Sequence changes in a minibinder against an HPF/RaiA family protein

The target was the HPF/RaiA family ribosome-associated protein from Hufsiella ginkgonis.

Target sequence: MQILSNTDKNIPGNERFHAYLEEKLTTSLHRFSNRITRVEAHLGDENGQRNSDDDKRCLLEAHLVGHQPVVVTAHAAEVEQSINAAIAKLKAALDTVVGKLTDHYR

Starting binder sequence: SEEEARRRRELLERYAREFARKLGITSYRLIRLSDDRLVLEDEDDDAYAVSVDYDPDSGVYDIKLRPSIGEVLLRRTVPD

Computed backbone of the complex, before any changes:
């Protein structure tokens, strides 16, 4: 599966961070790897626009074989926490979708 | 083209706001993914994918909103 990432101006993105994110998403989503063509990650900072310290946003868009993309968002105080929360939401959504599309058996 | 890209971005934002009104969502944010895709996130952090497609044969833009999982909930077609 292909991993793409995008950060807004308030979250520094560099080659090391992109490599970290690629490894984390590939490892975390391994059991869906035959269903996912690519995952796009969009990381942002809300700059205190929320009613809590959960200013970091992670948006994941998973592009699937034979299904419309799945999109989730999560918010947390730190970037890594927002990524972990978004991955958890994405796995739950993919379990629902893949459970309905389990036709690759046999 | 740059002008087509700008048109798509304008349509996305305009109709995402209209879709929010039709769904009764009064507090939301728009998160741009590309020139032809954005996400509408409501106050409960639920995400809706909004997309625009252009059909050159019919000359219309087709703007759709769908939930994270499920079928299109709202749709608009707009001539070029």

All structures and binding effects reported here were predicted by computation, not measured in a laboratory.

The first variant, E41W+R66S, used the starting binder as its template. Binder E41 had hydrogen-bonded to and packed against target T73 and H75, and R66 had rested on target Q68. Predicted affinity fell sharply, and no reliable binding mode emerged. A bulky tryptophan may have been unable to replace the glutamate's polar contacts, although R66S could also have contributed.

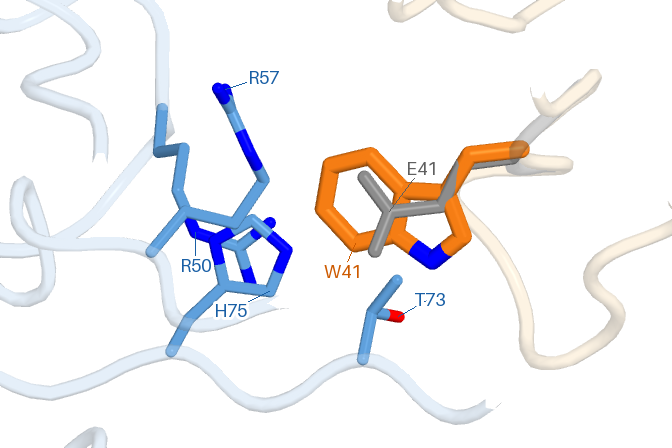
E41W laid onto the template's pose near target T73 and H75, with the old side chain gray, the new one orange and target residues blue. These views use one predicted model apiece and draw its polar contacts as dashes; the description keeps to bonds found in a majority of the models.

In R29E+A49L+E71D, the original R29 had formed a salt bridge with target E46 while lying near the like-charged target R50. Binder A49 had grazed target V71, and E71 had no steady partner. Predicted binding was improved, and this variant became the template. L49 brushed target E61 and V71, D71 remained unengaged, and E29 traded possible repulsion from R50 for a like charge near E46. These contacts did not explain the gain.

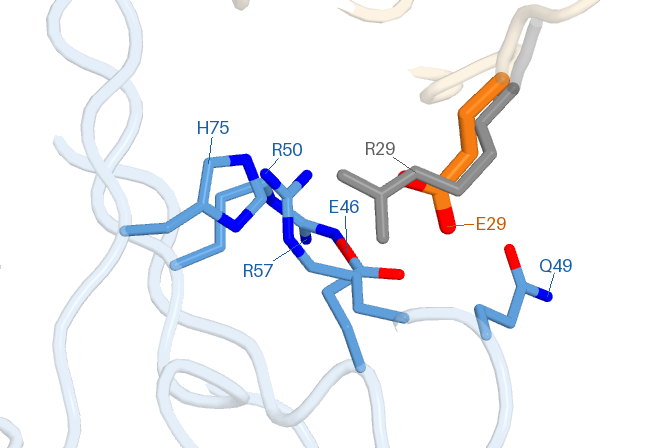
R29E with target E46, Q49 and R50.

E29T+D45P+A47H replaced that glutamate and two residues of the binder's third strand. D45 had made a salt bridge to target R50 and a backbone hydrogen bond to target T73, while A47 had lightly touched target V71 and T73. The modelled interface deteriorated severely. The binder shifted, T29 and P45 made only glancing contacts, H47 made no steady ones, and binder S68 lost its hydrogen bond to target V71. Proline fits poorly in strands and may have disrupted the backbone contact with the target.

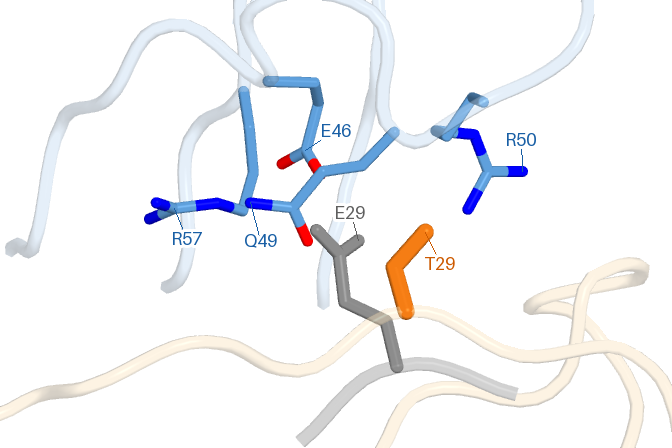
E29T with target E46, Q49 and R50.

I69V+G70L altered a binder loop, where I69 had packed on A93, T96 and V97 of a target helix and G70 had no steady contact. The variant underperformed in silico by a wide margin. Neither new residue engaged the target, and binder R66 lost a hydrogen bond to the backbone of target P69. Valine may have been too short to reach the helix, or the loop may have needed glycine's flexibility.

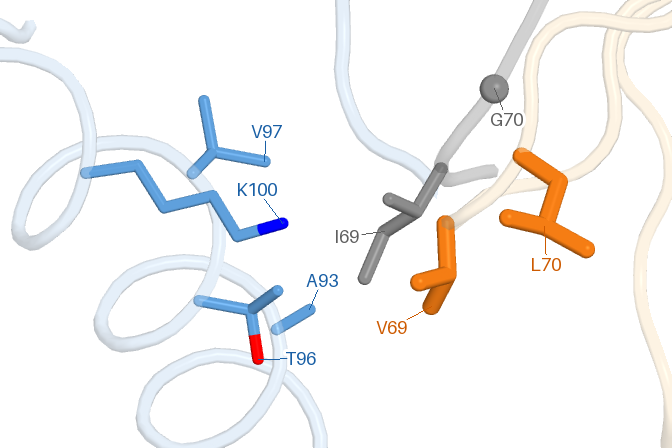
I69V+G70L with target A93, T96, V97 and K100.

D45G+G70L paired the same substitution of the loop glycine with removal of the aspartate that had bonded to target R50 and T73. Predicted binding was greatly reduced, with no dependable pose. Glycine cannot form a salt bridge and tends to loosen a strand, but G70L was shared with the preceding variant and remained an equally plausible cause.

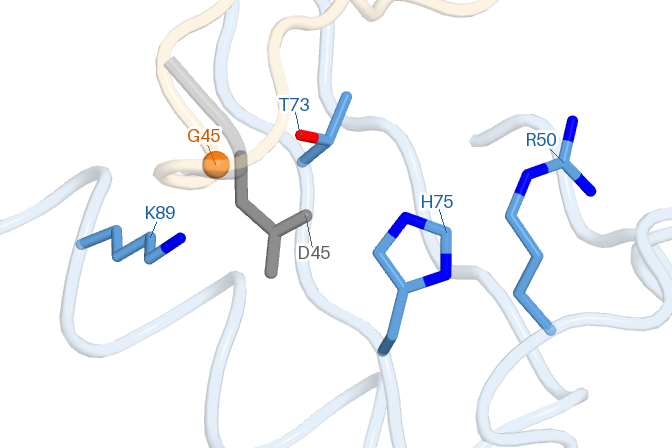
D45G with target R50, T73, H75 and K89.

Next, A47S+I69W replaced the alanine beside target V71 and T73 and the isoleucine on the target helix. Predicted affinity dropped steeply. S47 nevertheless gained a hydrogen bond to target T73, and W69 packed on target T96, V97 and K100, though not on A93. The large ring may have fitted this patch less well than isoleucine, for which the added hydrogen bonds apparently did not compensate.

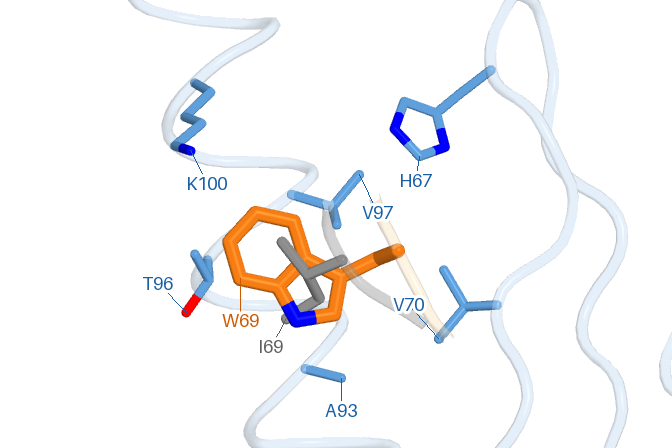
I69W with target A93, T96, V97 and K100.

For L33F+R66N, the template's L33 had packed on target H42 and L59, and its R66 had contacted target Q68 and the P69 backbone. The modelled interface deteriorated. F33 kept both of leucine's partners, whereas N66 only skimmed those of arginine, and binder I69 lost contact with target V97. The shorter reach of asparagine was a possible cause.

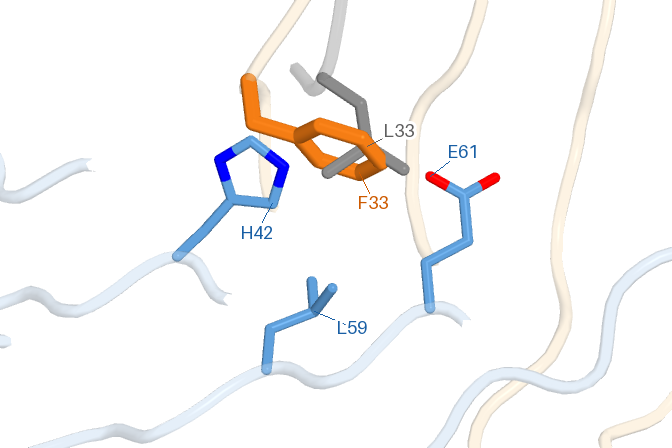
L33F with target H42, L59 and E61.

L49V+R66A+S68D changed three binder residues facing one stretch of the target. L49 had brushed target E61 and V71, R66 had engaged target Q68 and P69, and S68 had hydrogen-bonded to the target V71 backbone. A large fall in predicted affinity followed, and the complex could not be modelled with confidence. Alanine has no side-chain hydrogen-bond donor and aspartate ordinarily has none, so both bonds to the target backbone may have been lost.

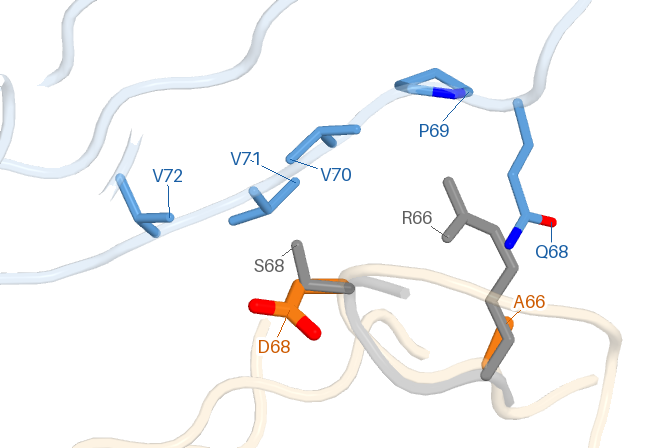
S68D and R66A with target Q68, P69, V70 and V71.

L33V+E41D+R66Q shortened the binder side chains that had contacted target H42 and L59, T73 and H75, and Q68 and P69, respectively. Predicted binding was essentially unchanged, and the template was retained. V33 preserved its packing, D41 held target T73 but lost H75, and Q66 hydrogen-bonded to target Q68. Binder D45 gained bonds to target H75 and K89, which may have offset the losses.

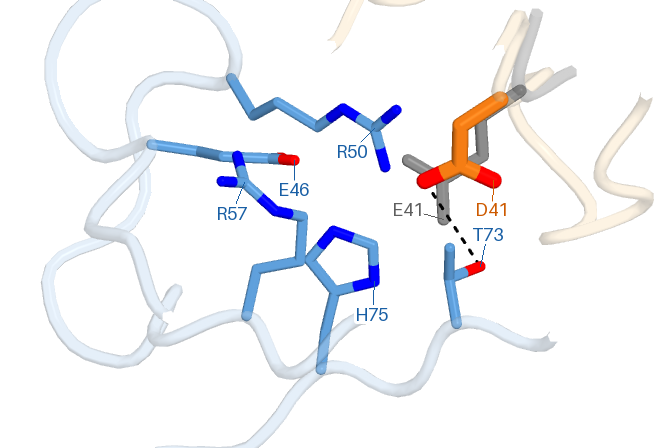
E41D with target E46, T73 and H75.

L33Y+R37Y+R66F introduced three aromatic residues. L33 had lain on target H42 and L59, R37 had formed salt bridges with target E40 and E61, and R66 had met target Q68 and P69. The variant performed about as well as the template in silico and was not adopted. In a shifted pose, binder Y33, I31 and V39 no longer packed on target L59, while F66 stayed on target Q68. Y37 engaged target E61, H63 and P69, and binder R32 took over the salt bridge to E40, suggesting that one set of contacts had substituted for another.

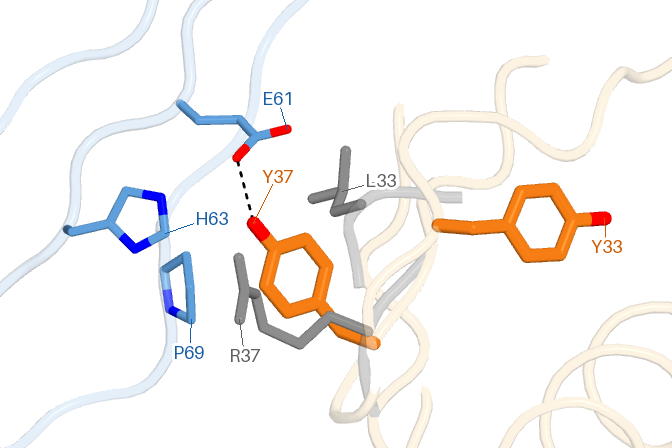
R37Y and L33Y, with the old binder laid onto the new pose, near target E61, H63 and P69.

In I31R+L33W+I69V, I31 had packed on target R57 and L59, L33 on target H42 and L59, and I69 on the target helix. Predicted affinity fell drastically, and no credible pose was found. Arginine may have been repelled by R57, tryptophan may have crowded L59, and valine may again have fallen short of the helix.

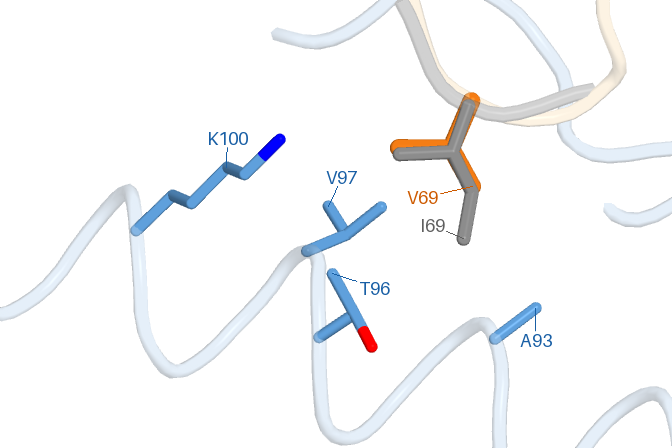
I69V with target A93, T96, V97 and K100.

R37M+E41D+L49A replaced the binder's arginine bridging target E40 and E61, its glutamate on target T73 and H75, and its leucine near target E61 and V71. Predicted binding was reduced. M37 only grazed E61, D41 held T73 but not H75, and A49 had no steady contact. Because E41D had been tolerated in another combination, the lost salt bridges or the smaller residue at 49 seemed likelier causes.

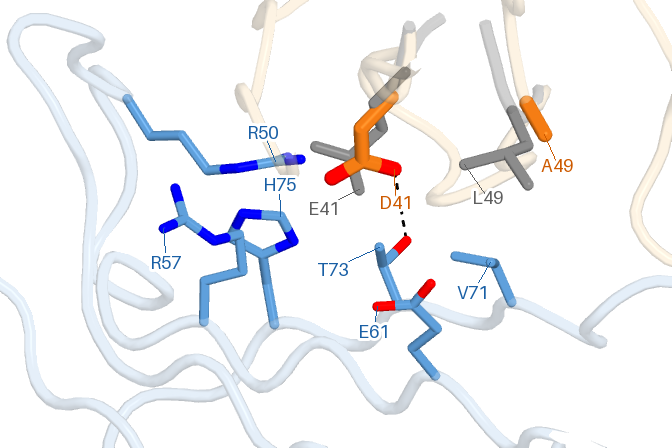
E41D and L49A with target E61, V71, T73 and H75.

R37K+R66Q exchanged two binder arginines, one paired with target E40 and E61 and the other with target Q68 and P69. This variant underperformed the template in silico. K37 kept both salt bridges, though near the like-charged target R38, and Q66 kept the bond to the P69 backbone. Packing on target Q68 was lost, as was that of binder I69 on target V97, so retaining the charge at 37 was apparently not enough.

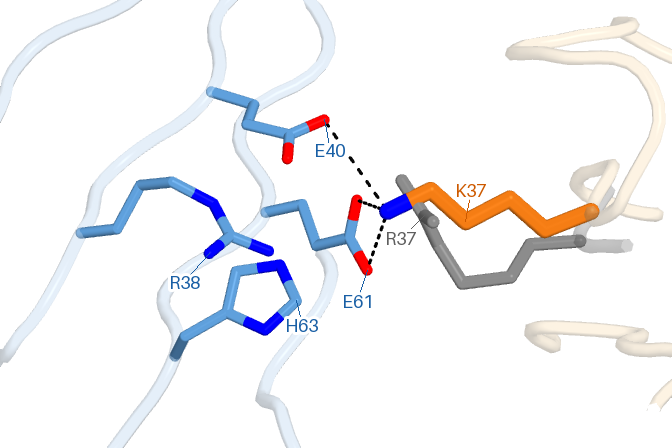
R37K with target R38, E40 and E61.

With L49A+R66K, the residues replaced had touched target E61 and V71 lightly and target Q68 and P69 more firmly. Predicted affinity fell. A49 still grazed V71, and K66 packed on Q68 without bonding to the P69 backbone. Lysine may have mimicked arginine imperfectly, although L49A had now appeared in two variants with reduced predicted binding.

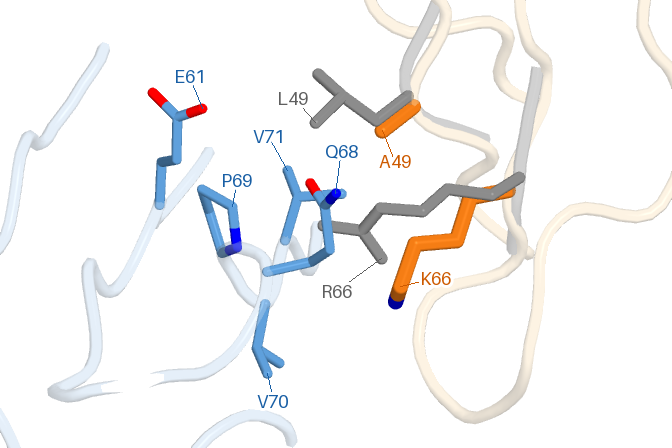
R66K and L49A with target E61, Q68, P69 and V71.

E29Y+I31D+E41Q altered the binder's first two strands, where E29 had sat near target E46, I31 had covered target R57 and L59, and E41 had bonded to target T73 and H75. The modelled interface deteriorated greatly, leaving no trustworthy pose. As with I31R, placing a charge against the nonpolar L59 may have been costly, but neither change at 31 was tested alone.

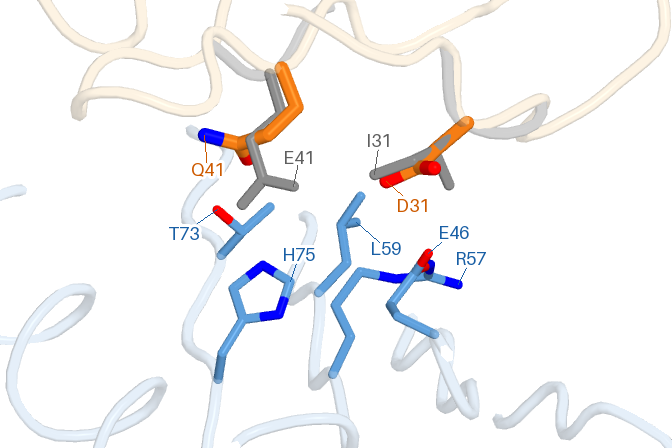
I31D and E41Q laid onto the template's pose near target R57, L59, T73 and H75.

E29A+R37L+R66Y removed the binder charges near target E46, target E40 and E61, and target Q68. Predicted binding was strongly reduced. A29 and L37 made only marginal contacts, with target R50 and E61 respectively, and Y66 packed on Q68 without the bond to the P69 backbone. Like methionine, leucine at 37 offered the target's acidic pair no polar partner, which probably contributed.

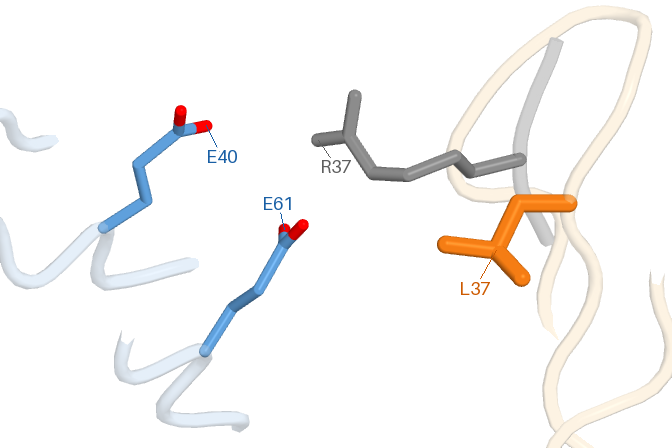
R37L with target E40 and E61.

R32K+P67N changed two binder residues that had no steady target contact. The variant outperformed the template in silico and replaced it. Neither new residue engaged the target steadily, but binder A47 now packed on target V72, R66 moved its hydrogen bond from target P69 to Q68, and S68 bonded to target V71 backbone to backbone. Binder I69 lost contact with target T96. Removing the proline may have let the loop settle against the target strand, although the two changes were not separated.

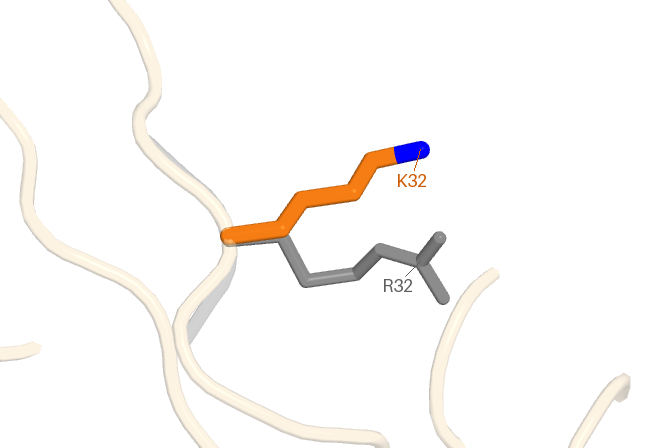
R32K, with no target residue close enough to be drawn.

The best design overall was R29E+R32K+A49L+P67N+E71D. It far outperformed the starting binder in silico, and its interface was predicted with confidence.

Final binder sequence: SEEEARRRRELLERYAREFARKLGITSYELIKLSDDRLVLEDEDDDAYLVSVDYDPDSGVYDIKLRNSIGDVLLRRTVPD

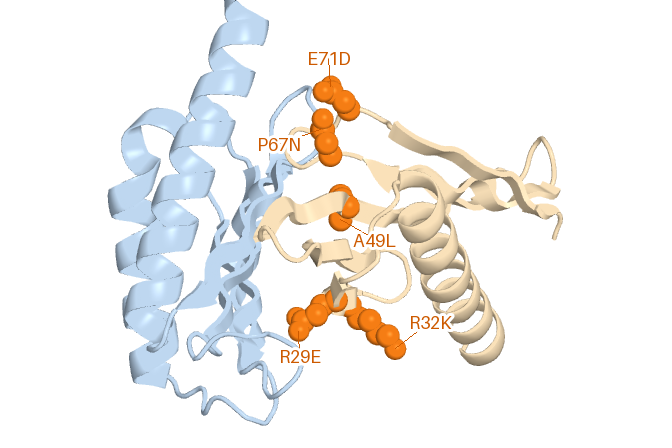
The final complex, with the target pale blue, the binder pale orange and side chains differing from the start shown as orange spheres.

Overall, the predictions favored medium-sized nonpolar residues at binder positions 31, 33 and 39 around target L59, and isoleucine at 69 against target A93 and V97. They favored polar partners around these patches: arginine at 37 for target E40 and E61, an acidic residue at 41 for target T73 and H75, and arginine at 66 for target Q68, although tyrosine at 37 and glutamine or phenylalanine at 66 were tolerated in some combinations. Binder D45 and S68 supplied backbone hydrogen bonds to target T73 and V71, with the small A47 packed on target V72. The predictions disfavored variants carrying a charge at 31, an aliphatic residue at 37, tryptophan at 41, proline or glycine at 45, alanine or valine at 49, aspartate at 68, valine or tryptophan at 69, or leucine at 70. Because every variant combined changes, these single-position preferences remained inferences.